A site that mixes aromatic side chains with charged residues and exposed loop backbone poses a double problem. A binder must cover the nonpolar surface, yet any polar group it buries loses contact with water and needs a new partner. The chi subunit of DNA polymerase III from Alteromonadaceae presented such a site to a 65-residue minibinder. All structures and binding outcomes described here were computational estimates, and none was measured.

The target sequence was: MTHVSFYSLTDADDVGHSLSCSLACEAYSKKQRVNVWCADKEQAEAIDELLWQLPTDRFIPHNLVGEGPKGGTPVQVCWQPEQLRPNGTVIVLSNATISNPNGFQHIIDFVPAADAEKALARERYKYYQRAGCTMRFTQADS

The starting binder was: MSRIEKLAEKSADKLAQVLKANGGDMYPILDVLEKAMVTMSGVIKTEDDFFEFLKYAAKFYKERQ

On binder helix 1, Lys10 formed a salt bridge with target Glu49 and lay against Trp52. Binder Lys14 rested on target Trp52 and Phe59 while hydrogen bonding to the backbone of Trp52, Pro55 and Arg58. Binder Gln17 and Asn22 also bonded to target backbone. Helix 2 covered target Tyr28, Trp52, Phe59 and Pro61. This design served as the first reference, the running best from which each variant was made and against which it was compared.

Arg3Met/Leu7Pro/Lys35Tyr was predicted to impair binding severely. Binder Lys35 had lain against target Tyr28 and Pro61, Leu7 had grazed target Trp52, and Arg3 had lacked a steady partner. The variant could not be placed reliably. Proline lacks a backbone amide hydrogen and may have disrupted helix 1, but its effect was not isolated.

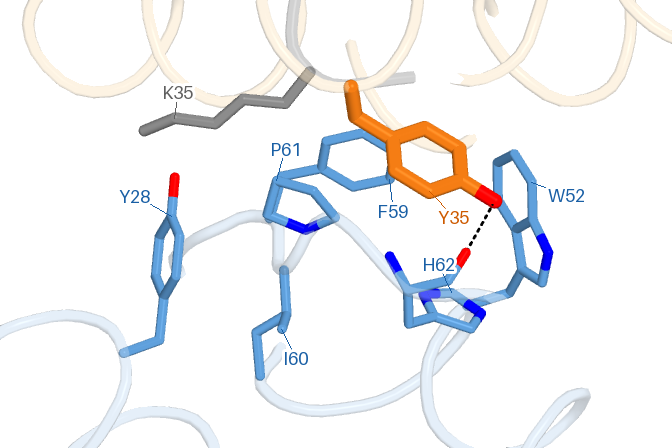
Lys35Tyr is shown with the old side chain gray, the new one orange, and target residues, including Tyr28, Phe59 and Pro61, blue. Dashes in these pictures mark polar contacts in a single prediction; some don't hold up in repeat predictions, and the text doesn't count them.

Arg3Ala/Thr39Ile was inferior by the score. Position 3 made no steady contact in either form. Binder Thr39 had hydrogen bonded to the backbone of target His62 and, through its own backbone, to target Asn63. Isoleucine kept the packing on target Trp52 and Phe59 but lost those bonds, suggesting that the threonine hydroxyl mattered.

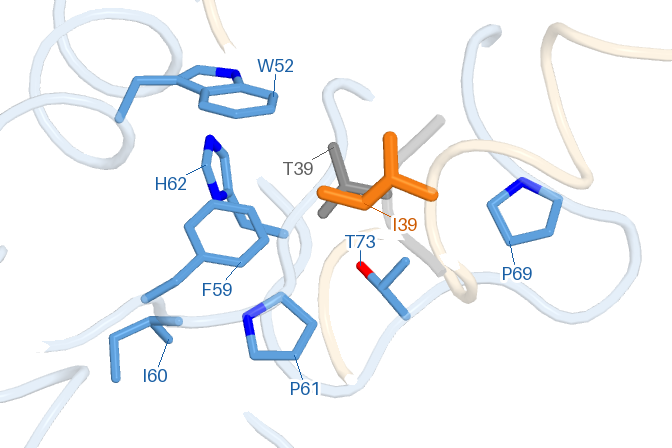
Thr39Ile is shown with target Trp52, Phe59 and His62.

Arg3Asn/Gln17Ser/Val18Arg was predicted to be strongly deleterious. Binder Gln17 had bonded to the backbone of target Gln53, and Val18 had rested against target Asp57 and Arg58. No dependable complex emerged. A long, positive side chain beside target Arg58 may have been unwelcome, although the other mutations could have contributed.

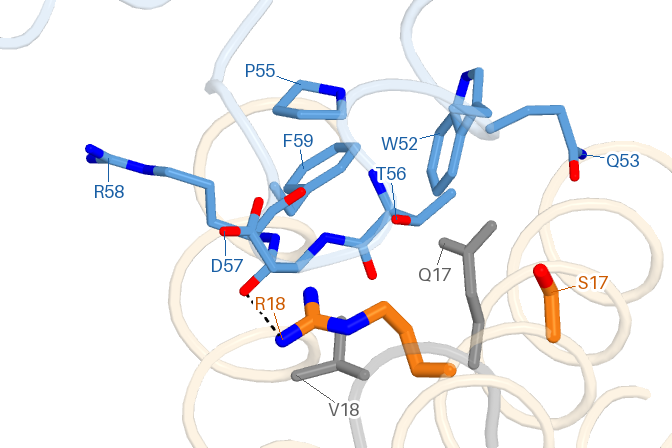
Val18Arg and Gln17Ser appear with target Gln53, Thr56, Asp57 and Arg58.

By the score, Gln17Thr/Ser41Asn was far inferior. Binder Thr17 still touched target Thr56 but lost the bond to the Gln53 backbone, probably because it lacked glutamine's reach. Binder Asn41 met target Pro69 more fully than serine had. Both new residues also favor helices only weakly, another possible cost.

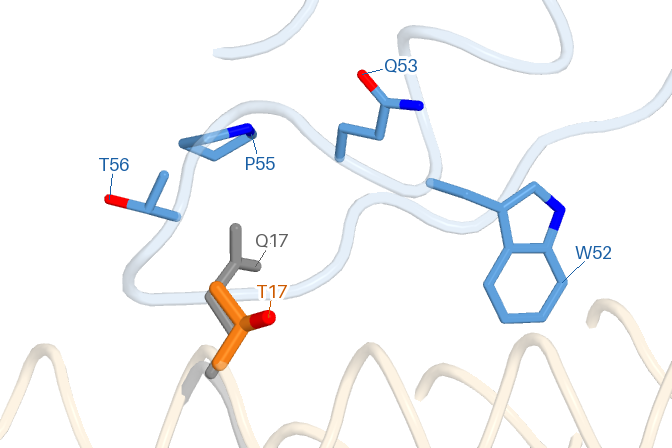
Gln17Thr is drawn with target Gln53, Pro55 and Thr56.

Lys14Ile/Ala21Leu was predicted to impair binding greatly. Binder Ala21 had sat against target Asp57, where leucine might have been too bulky. Lys14 had offered a hydrocarbon stem to the target's aromatic rings and an ammonium tip to its backbone carbonyls, and isoleucine could imitate only the stem. The variant's placement was too uncertain to check either explanation.

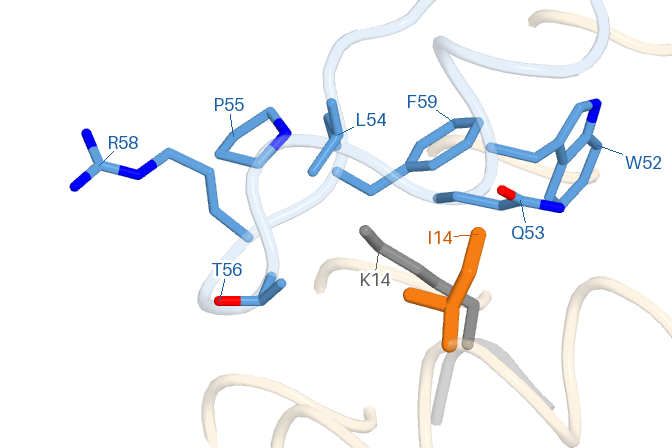
Lys14Ile is overlaid on the reference pose, with target Trp52, Pro55, Arg58 and Phe59.

Gln17Ser/Lys35Glu/Ala36Ser was predicted to be deleterious. Binder Glu35 gained a hydrogen bond to target Tyr28 and a salt bridge with target Arg58. Ser17 bonded to the target backbone at Thr56 instead of Gln53, and Ser36 stayed against target Phe59. The new polar contacts may not have repaid the cost of shedding water.

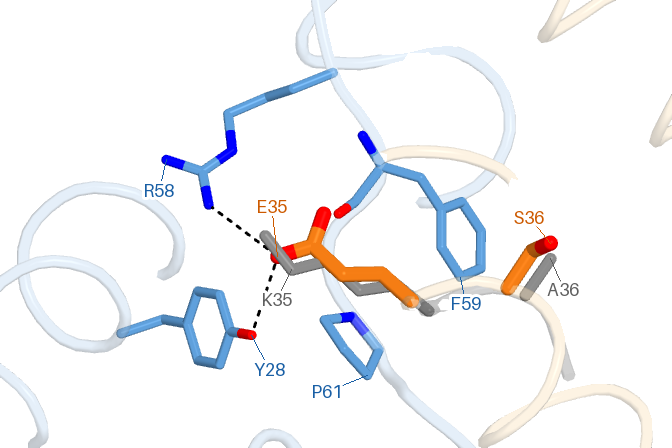
Lys35Glu and Ala36Ser are shown with target Tyr28, Arg58, Phe59 and Pro61.

Val32Ile/Ala36Glu was predicted to be roughly neutral and was not kept. Both positions still touched target Phe59, while Ile32 also reached target Arg58 and Glu36 reached target Trp52. Elsewhere, binder Val18 lost target Arg58 and binder Val38 lost target Pro61, so gains and losses may have balanced.

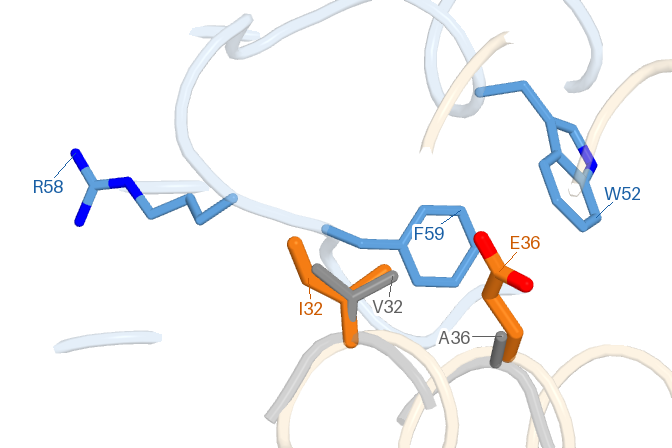
Val32Ile and Ala36Glu appear with target Trp52, Arg58 and Phe59.

Tyr27Glu/Leu33Phe was predicted to improve binding and became the reference. Neither position touched the target steadily, before or after. Binder Met40 gained contact with target Trp52, while Val38 left target Pro61 and Thr39 lost its bond to target Asn63. These contacts did not explain the gain, which may have arisen within the binder's own fold.

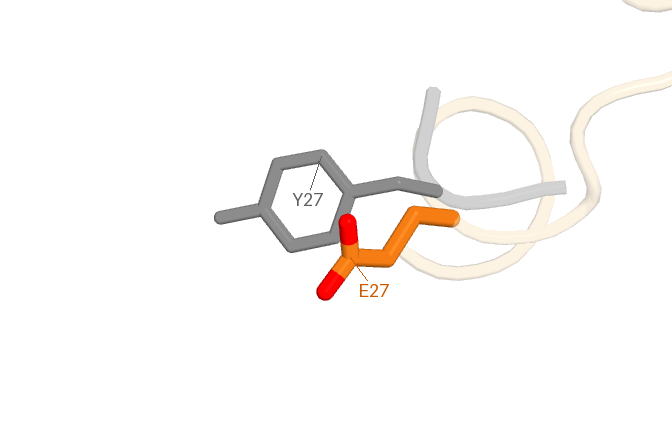
Tyr27Glu is shown with no target residue near enough to draw.

Val18Met/Met40Tyr was far inferior to this new reference by the score. Binder position 18 kept target Asp57 and Arg58, and position 40 kept target Trp52. However, binder Ala36 and Thr39 both lost target Phe59, suggesting that one or both larger side chains had shifted helix 2 off that ring.

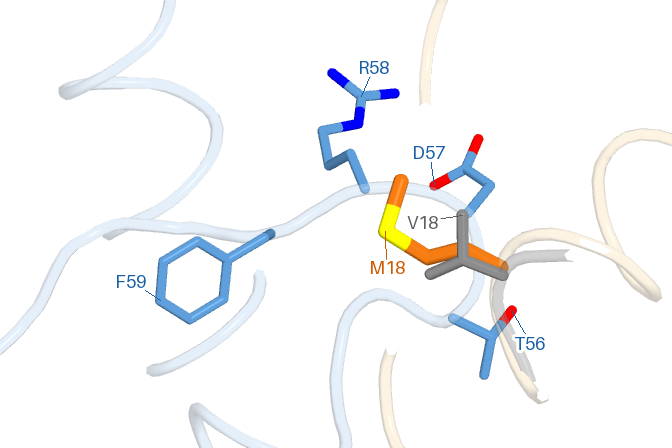
Val18Met is drawn with target Thr56, Asp57, Arg58 and Phe59.

Arg3Tyr/Lys10Arg/Lys35Thr was predicted to be highly deleterious. In the current reference, binder Arg3 formed a salt bridge with target Glu67, Lys10 paired with target Glu49, and Lys35 lay on target Phe59 and Pro61. Tyrosine removed a charge, arginine reshaped one, and threonine gave up both charge and length. Without a trustworthy model of the variant complex, the cause remained open.

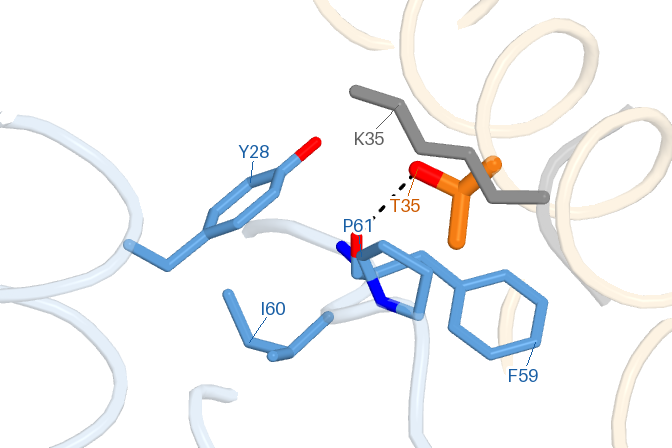
Lys35Thr appears with target Tyr28, Phe59 and Pro61.

For Lys14Tyr/Met40Gly, the prediction was severely impaired binding. No convincing arrangement of the complex was found. Tyrosine probably could not reproduce the hydrogen bonds from binder Lys14 to the target backbone, while glycine removed a side chain from target Trp52 and may have loosened helix 2.

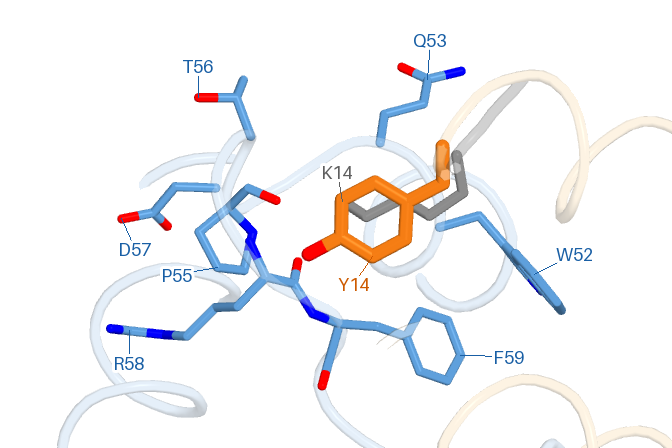
Lys14Tyr is overlaid on the reference pose, with target Trp52, Pro55, Arg58 and Phe59.

Asn22Tyr/Lys35Ile was markedly inferior by the score. Binder Asn22 had bonded to the backbone of target Asp57, and Lys35 had covered target Phe59 and Pro61. The new contacts could not be assigned with confidence. A bulky ring was plausibly a poor substitute for a short amide, though isoleucine may also have fitted badly.

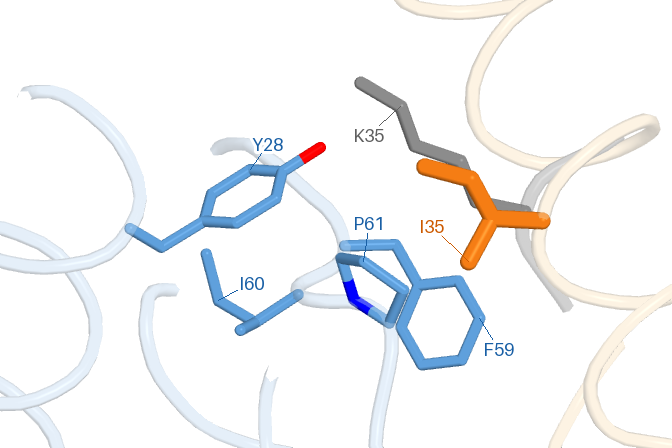
Lys35Ile is shown with target Tyr28, Phe59 and Pro61.

Lys35Glu/Thr39Ser was predicted to impair binding sharply. Binder Glu35 again engaged target Tyr28 and Arg58, and Ser39 kept the bond to the target His62 backbone. Yet Ser39 no longer packed against His62, binder Val32 lost target Phe59, and binder Met40 lost target Trp52. Keeping a hydroxyl and adding a salt bridge apparently did not compensate for the altered packing.

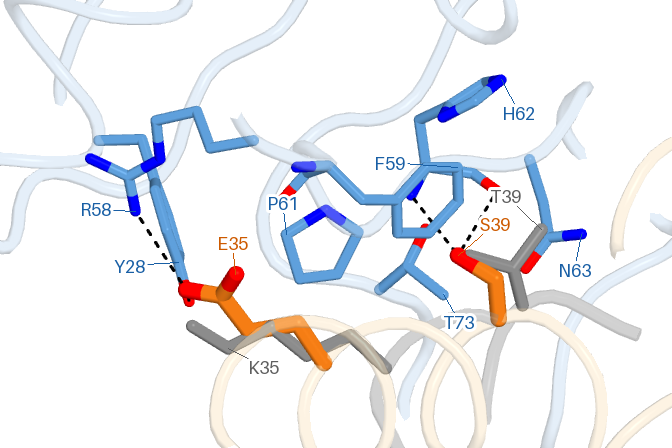
Thr39Ser and Lys35Glu are drawn with target Tyr28, Arg58, His62 and Asn63.

Ser11Ala/Val32Ala was predicted to be beneficial, and both mutations were carried forward. Binder Ala11 settled against target Trp52, which serine had only brushed, and binder Leu7 also closed on that ring. Ala32 gave up valine's packing on target Arg58 and scarcely reached Phe59. Better coverage of the tryptophan, or alanine's strong preference for helices, may have outweighed that loss.

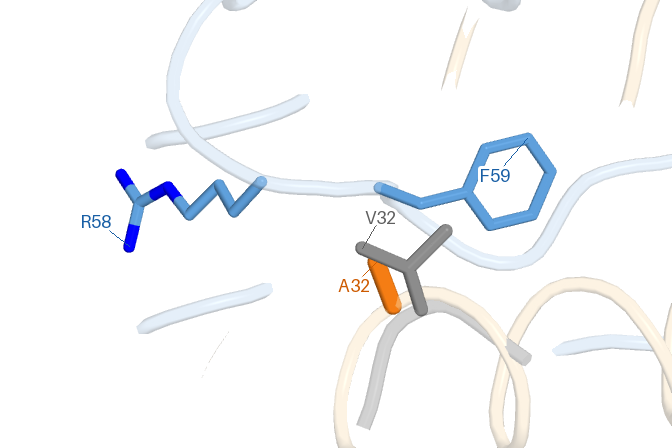
Val32Ala appears with target Arg58 and Phe59.

Ile29Val/Ala36Ile/Met40Val was superior by the score and became the reference in turn. Position 29 made no steady target contact. Binder Ile36 presented more hydrocarbon than alanine to target Trp52 and Phe59, and Val40 kept contact with Trp52. Binder Val38 regained target Pro61 and Thr39 regained target Trp52 and Asn63, although binder Leu7 and Ala11 lost Trp52. Redistributing bulk may have seated helix 2 better, but no single mutation could be credited.

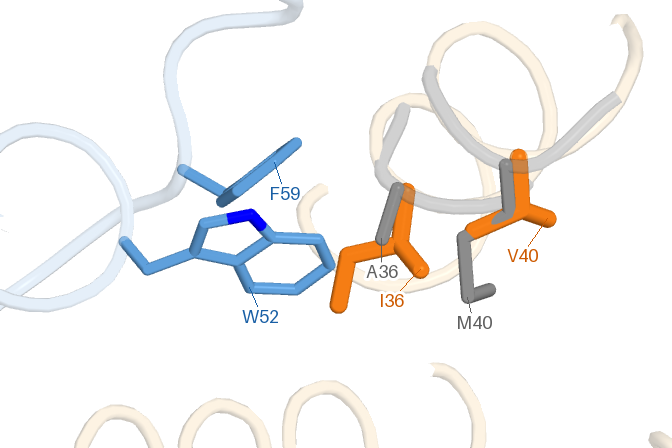
Ala36Ile and Met40Val are shown with target Trp52 and Phe59.

Ile36Met/Gly42Lys was predicted to impair binding. Binder Met36 retained target Trp52 and Phe59. Lys42 lay along target Glu67 and Gly68, which glycine had only skimmed, and bonded to the Gly66 backbone. Meanwhile, the recently regained contacts of binder Val38 and Thr39 disappeared, so contact at the edge may have come at the expense of the center.

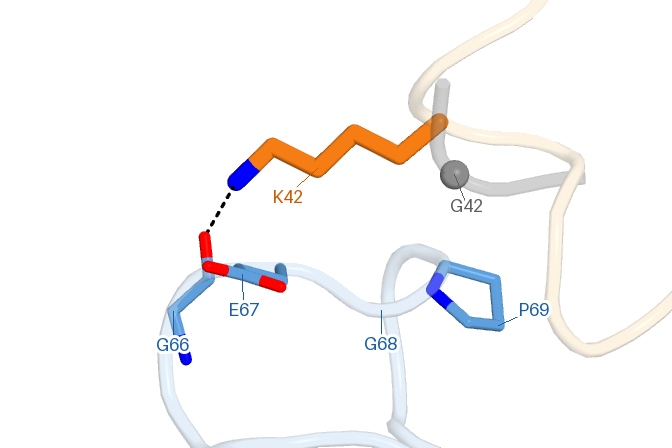
Gly42Lys is drawn with target Gly66, Glu67, Gly68 and Pro69.

Ile36Val/Gly42Tyr was about equal by the score, leaving the reference unchanged. Binder Val36 still met target Trp52 and Phe59, and Tyr42 rested on target Glu67 and Gly68. Binder Val38 lost target Pro61 and Thr39 lost its bond to target Asn63, perhaps cancelling any benefit from the added surface.

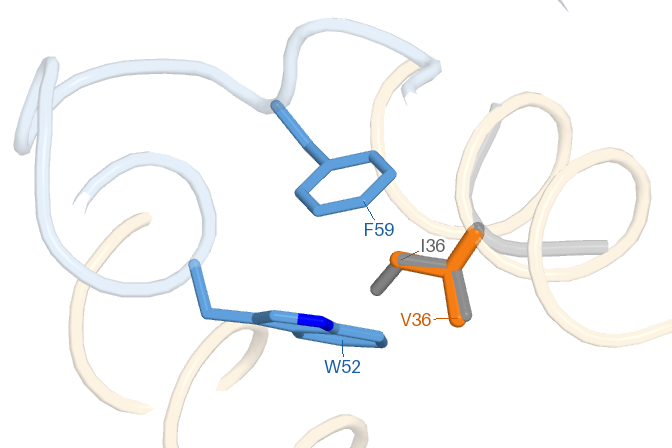
Ile36Val appears with target Trp52 and Phe59.

The best design overall carried Ser11Ala/Tyr27Glu/Ile29Val/Val32Ala/Leu33Phe/Ala36Ile/Met40Val. It was far superior to the start by the score, and its interface was predicted with confidence.

Its sequence was: MSRIEKLAEKAADKLAQVLKANGGDMEPVLDAFEKIMVTVSGVIKTEDDFFEFLKYAAKFYKERQ

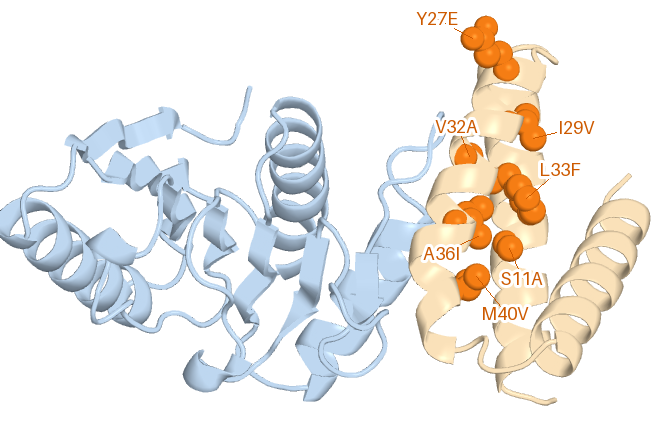
The whole final complex is shown with the target pale blue, the binder pale orange, and side chains that differ from the start as orange spheres.

Taken together, the predictions favored a binder that covered target Trp52 and Phe59 while satisfying the backbone around them. On helix 1, that meant lysine at position 10 for target Glu49, lysine at 14 for both rings and backbone, and the amides of Gln17 and Asn22 for the backbone of target Gln53 and Asp57. Compact nonpolar residues remained at 18 and 21. On helix 2, the predictions favored Lys35 against target Tyr28 and Pro61, Val38 against Pro61, and threonine at 39, which combined packing with a hydrogen bond to the target His62 backbone. Branched hydrophobic residues at 36 and 40 suited the aromatic patch, accompanied by alanines at 11 and 32 and, away from the interface, by Glu27, Val29 and Phe33.

The predictions disfavored variants that replaced binder Lys14, Gln17, Lys35 or Thr39, enlarged positions 18, 21 or 22, or introduced proline or glycine into a helix. Extra contacts from binder Glu35 or a large residue at 42 brought no net predicted gain. Because every variant combined mutations, these preferences were inferences from combinations, firmest where several variants agreed.